# Shaping a minibinder against Fas apoptotic inhibitory molecule 1

The target is Fas apoptotic inhibitory molecule 1: MAKSDLVADWDVELSDKMHKIQFEHGSLSGKRVIWVDDEEVMRKDFVFDLVGSETFNLMGNRMKISISCEGFDYMYTLTVNNVNLEKFTKQQSLLLQTWNFEDRGNKHRVVLEKDSLDVWADGKKVETQIEFVNDGTVTHFTLEPDKSAWIMAGHSGKRKVGMVYKLVIDGCEIKTEDS

The starting binder is: SRRLTPEERAELEREEYRMRREEIRLWNQLFEVENSGDGDEALADRIYEQAKELYHRRLAVAERLYQN

Every complex described here is a computed model, and every binding outcome is a prediction rather than a measurement.

## Target R159 and the middle of binder helix 1

The first mutant carries E34->P in helix 1 and E41->T in helix 2, replacing two glutamates that form salt bridges with target R159. If these mutations are introduced, binding is predicted to weaken, so the starting design stays. The mutant has no reliable docking position. Losing both negative charges probably hurts, and proline may also disturb the helix.

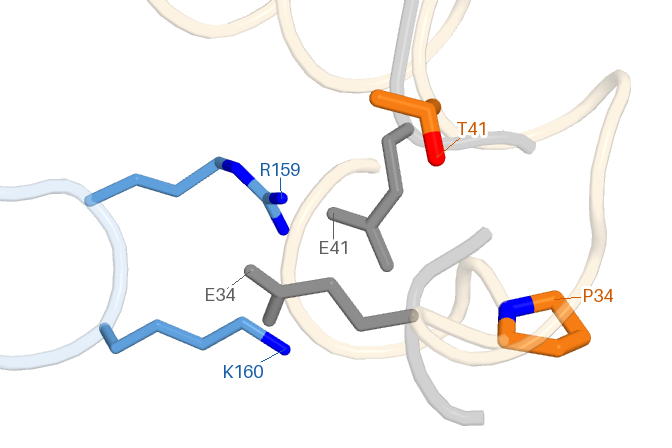
E41->T and E34->P are laid onto the earlier pose, with old side chains gray, new ones orange, and target R159 and K160 blue. Only one of the repeated predictions is pictured each time, with dashes for its possible hydrogen bonds; the discussion ignores those that don't recur across predictions.

R21->K and V61->I alter one residue in each helix, neither in steady contact with the target. The modeled interface is plausibly as stable as before, and the pair is not kept. Neither new side chain engages the target. Elsewhere, binder H56 gains a hydrogen bond to target H155 while binder W27 loses contact with it, perhaps an even trade.

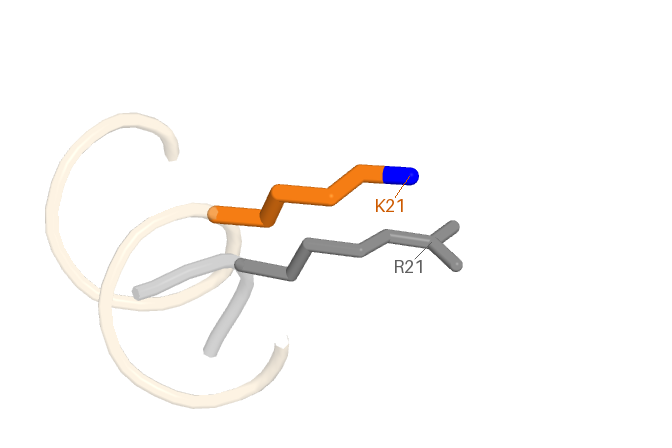
R21->K is shown, with no target residue near enough to draw.

In helix 1, I24->V changes a residue with no steady partner, and W27->Y changes one resting against target H155. Relative to the best design so far, the pair seems to strongly favor complex formation in the model, and both carry forward. The binder shifts: V24 meets target K114 and D115, while Y27 hydrogen-bonds to target H155 and touches G162. Binder E13 and E16 reach target F132, and binder R20 bonds to the backbone of target D115. Tyrosine's hydroxyl plausibly suits the histidine, though either mutation could drive the gain.

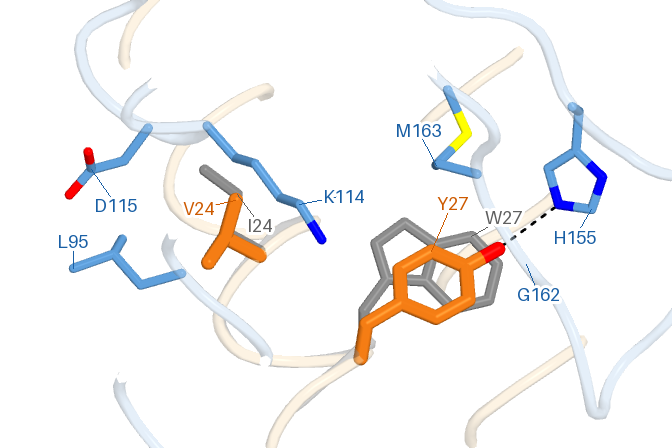
W27->Y and I24->V appear by target L95, K114, D115, H155, G162 and M163, with the old binder laid onto the new pose.

## Target K90, L94 and G136

The next mutant combines F31->H, where the ring lies against K90 and L94 on a target helix, with A62->Y, where alanine touches target G136. Predicted binding weakens sharply, and both are dropped. No dependable pose emerges. Tyrosine may be too bulky for its surroundings in this design, but the pair does not isolate that effect.

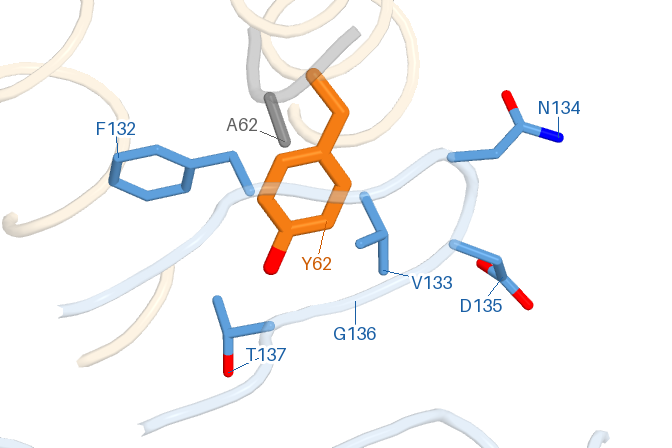
A62->Y is shown beside target F132 through T137.

F31->H is now paired with R25->W, again replacing the ring against target K90 and L94, along with an arginine that has no steady contact. The modeled interface is plausibly more stable, making this the best design so far. Binder H31 keeps both partners and W25 finds none, so the contacts do not explain the gain. Histidine is tolerated here, which casts suspicion on A62->Y in the previous mutant.

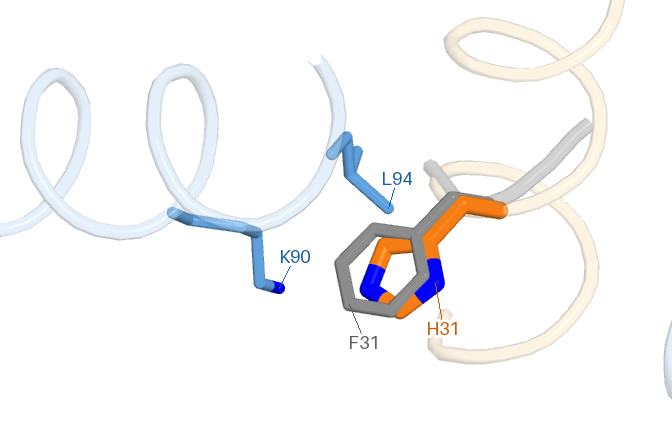
F31->H is shown with target K90 and L94.

## Target D115, F132 and the R159 loop

R20->A replaces an arginine that bonds to the backbone of target D115 and touches L117, while D45->N replaces a salt-bridge partner of target R159. Relative to the best design so far, the pair is predicted to strongly disfavor complex formation and is discarded. In a shifted pose, binder A20 still touches target D115, but binder N45 only grazes target R159, and helix 1 loses target F132 and K114. Removing two polar anchors probably outweighs the hydrogen bonds gained elsewhere.

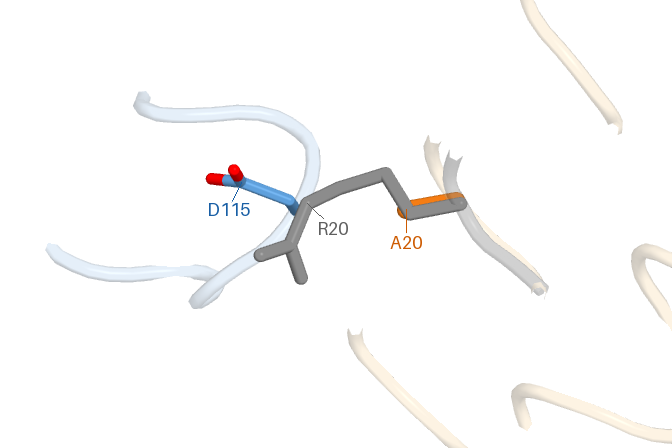
R20->A appears by target D115, with the old binder laid onto the new pose.

Y48->R and Y55->L replace two helix 2 tyrosines. The first contacts target H155, K158 and R159 and bonds to the backbone of G157 and K158; the second covers target H155 and M163. With these mutations, binding is expected to weaken greatly, so both tyrosines stay. The mutant cannot be placed reliably. Lost ring packing is a likely cause, and arginine may be repelled by this positively charged loop.

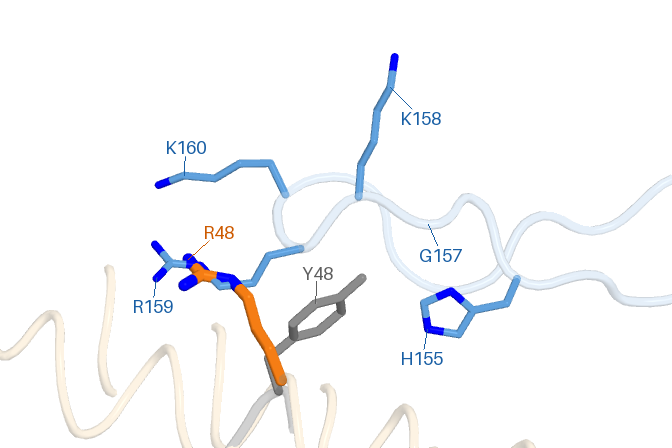
Y48->R is laid onto the earlier pose beside target H155, G157, K158, R159 and K160.

E13->I changes a helix 1 residue lying against target F132, and V61->I changes one without a steady partner. The predicted interface is plausibly more stable, and both are kept. Binder I13 retains the contact and I61 makes none, while binder H31 leaves target K90. Because V61->I was part of a neutral pair earlier, the likelier explanation is that nonpolar isoleucine suits the phenylalanine ring better than glutamate does.

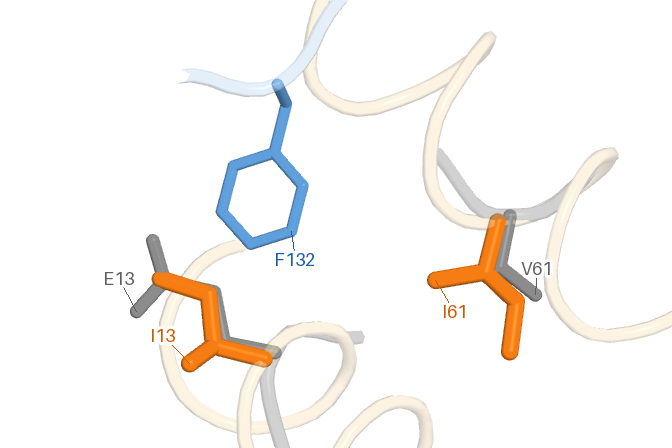
E13->I and V61->I are shown with target F132.

V24->E replaces the valine against target K114 and D115, and R58->A shortens a helix 2 arginine that brushes target M163. In the model, the pair seems to heavily disfavor complex formation, and neither is retained. There is no trustworthy pose to inspect. Glutamate may be repelled by target D115, or be costly to bury where a small nonpolar group fits.

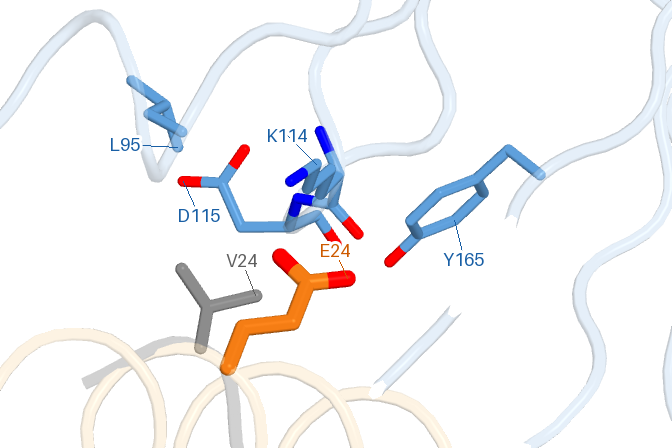
V24->E is laid onto the earlier pose near target L95, K114, D115 and Y165.

R9->Y and L30->F both lie in helix 1, where the arginine grazes target F132 and the leucine rests against target R159. If they are introduced, predicted binding falls steeply, so they are left out. Binder Y9 has no steady partner. Binder F30 still meets target R159, but binder E34 and E41 lose contacts with that arginine, suggesting that the larger ring disturbs the arrangement around it.

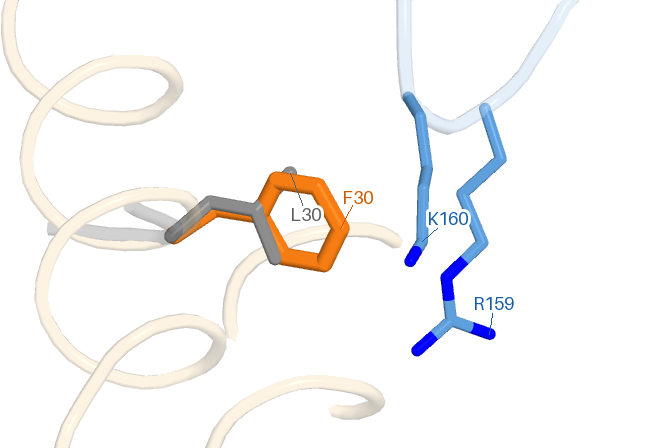
L30->F is shown beside target R159 and K160.

## Binder helix 2 and the loops it faces

E41->R reverses a charge paired with target R159, while E63->F replaces a glutamate that skims target V133 and N134. The computed interface is plausibly less stable, and the mutant is set aside. Binder F63 settles against target N134, but binder R41 has no partner, and binder E34 loses packing with target R159 and K160. Charge repulsion probably costs more than the new ring provides.

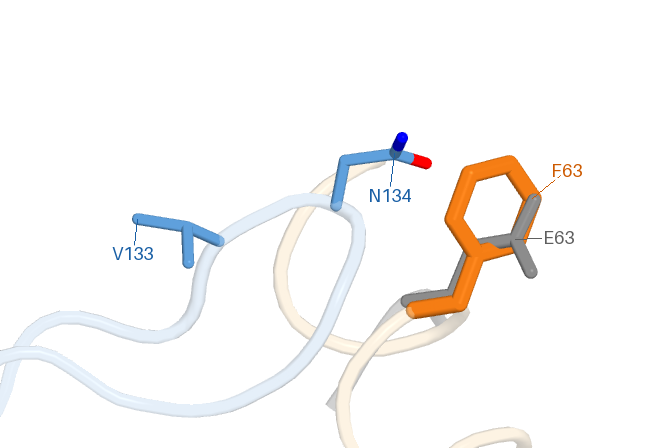
E63->F is shown with target V133 and N134.

E63->R and Y66->R sit near the end of helix 2. The glutamate lightly touches target V133 and N134, and the tyrosine lies across both and F132. Compared with the best design so far, the pair is predicted to disfavor complex formation and is not adopted. Binder R63 makes no steady contact, whereas R66 keeps all three partners, hydrogen-bonding to target N134. Binder I13 loses target F132, which may contribute to the decline.

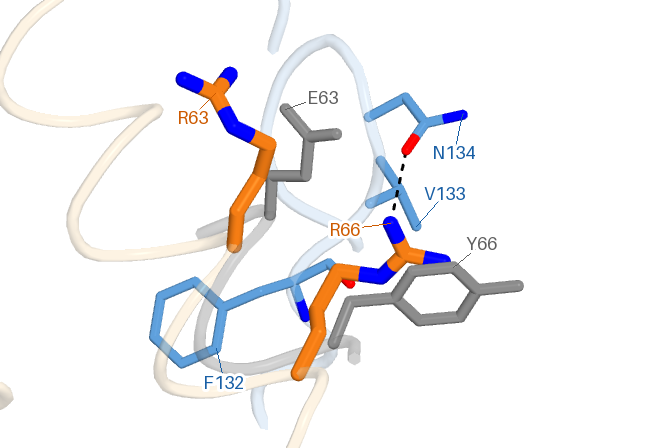
Y66->R and E63->R appear by target F132, V133 and N134.

H31->D replaces the histidine against target L94, and E41->K replaces the glutamate paired with target R159. With both in place, binding is expected to weaken, so neither carries forward. Binder D31 keeps the leucine contact and adds a salt bridge to target K90. However, binder K41 is unpaired, and E34 loses the same contacts as with E41->R. The repetition suggests that positive charge is unwelcome at binder position 41.

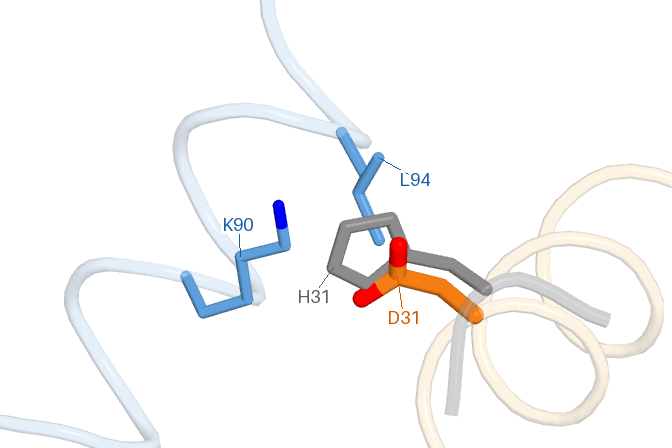
H31->D is shown with target K90 and L94.

Y55->E removes the ring against target H155 and M163, and Y66->A removes the one across target F132, V133 and N134. The modeled interface is plausibly less stable, leaving the best design so far unchanged. Binder A66 still touches target F132 and V133, but binder E55 makes only glancing contacts, and binder Y27 loses its hydrogen bond to target H155. Glutamate is probably a poor substitute for an aromatic surface beside methionine.

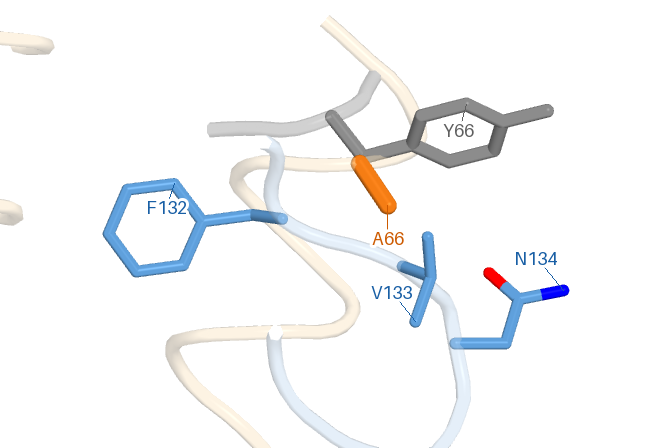
Y66->A is shown beside target F132, V133 and N134.

L59->V shortens a leucine that brushes target D135 and G136, and A62->G removes a methyl group resting on target G136. The pair seems to disfavor complex formation in the model and is dropped. Both new residues make only faint contact. Binder Y55 gains a hydrogen bond to target D135, but binder I13 loses target F132. Valine and glycine also support helices less well than the residues they replace, which may loosen helix 2.

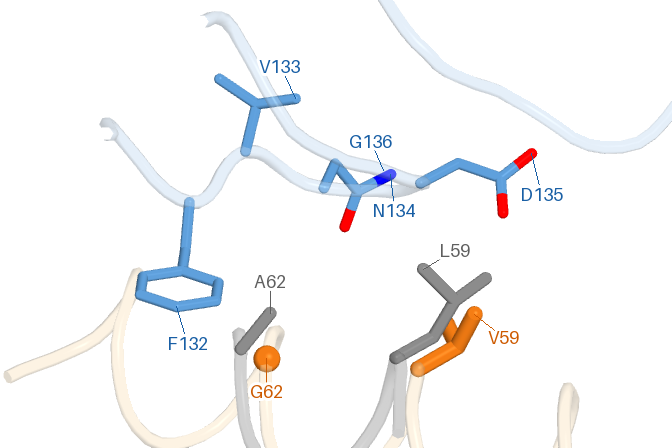
A62->G and L59->V appear beside target F132 through G136.

## The target's L94 helix and F132 strand

N28->V replaces a helix 1 asparagine touching target L94, and Y66->A again replaces the tyrosine across target F132, V133 and N134. If both are introduced, binding is predicted to improve, and this becomes the best design so far. Binder V28 contacts target L94 and L95, while binder A66 retains target V133. Binder W25 now reaches target Q91 and L95, and binder H31 hydrogen-bonds to target K90. Valine plausibly suits the two leucines, although its effect is not isolated. Tolerance of Y66->A here points to Y55->E as the earlier liability.

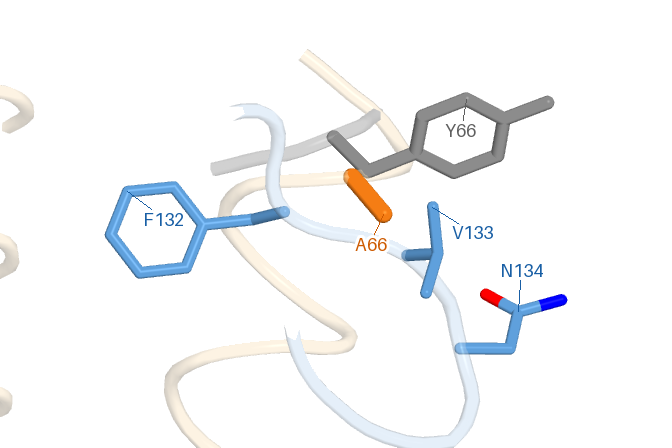
Y66->A is shown with target F132, V133 and N134.

Y48->W enlarges the ring against target R159, and A62->Y replaces an alanine now grazing target F132, V133 and G136. The predicted interface is plausibly as stable as before, so the pair is not kept. Binder W48 adds target H155, and binder Y62 meets target F132, G136 and T137. Lost contacts with target K90, G162 and M163 may offset these gains. Tyrosine can thus fit at binder position 62, perhaps because Y66->A has made room one helical turn away.

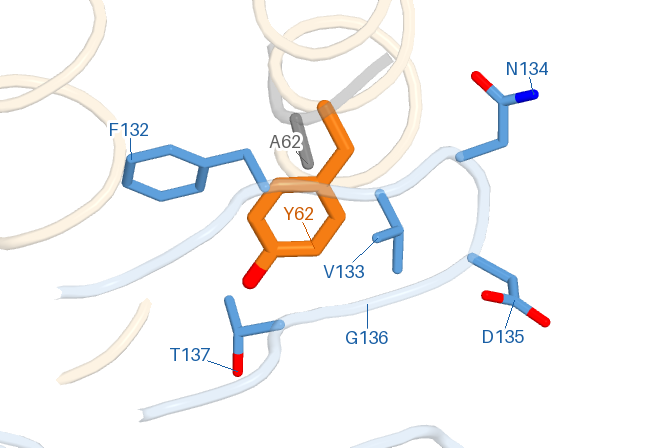
A62->Y is shown beside target F132 through T137.

## The interface as a whole

The best design overall carries E13->I, I24->V, R25->W, W27->Y, N28->V, F31->H, V61->I and Y66->A. It has a confidently modeled interface and is predicted to bind far better than the start.

Its sequence is: SRRLTPEERAELIREEYRMRREEVWLYVQLHEVENSGDGDEALADRIYEQAKELYHRRLAIAERLAQN

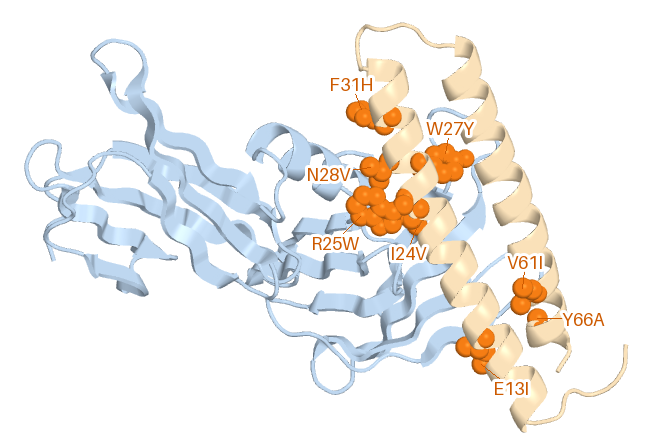
The final complex shows the target in pale blue and the binder in pale orange, with side chains that differ from the start as orange spheres.

Since the mutations come in pairs, preferences at single positions are inferences. Along binder helix 1, the predictions favor nonpolar side chains: I13 against target F132, a compact V24 by target K114, and W25 and V28 over the target's L94 and L95 patch. They also favor hydrogen-bonding groups at binder R20, Y27 and H31, facing the target's D115 backbone, H155 and K90, respectively.

Around target R159, the predictions favor acidic residues at binder positions 34, 41 and 45, with leucine at 30 and an aromatic ring at 48. Another ring at binder position 55 covers target H155 and M163, while alanine suffices at binder position 66.

The binder changes they suggest avoiding are positive charge at 41 or 48, negative charge at 24 or 55, extra bulk at 30, and proline or glycine within the helices. Whether a large residue fits at 62 appears to depend on the rest of the design.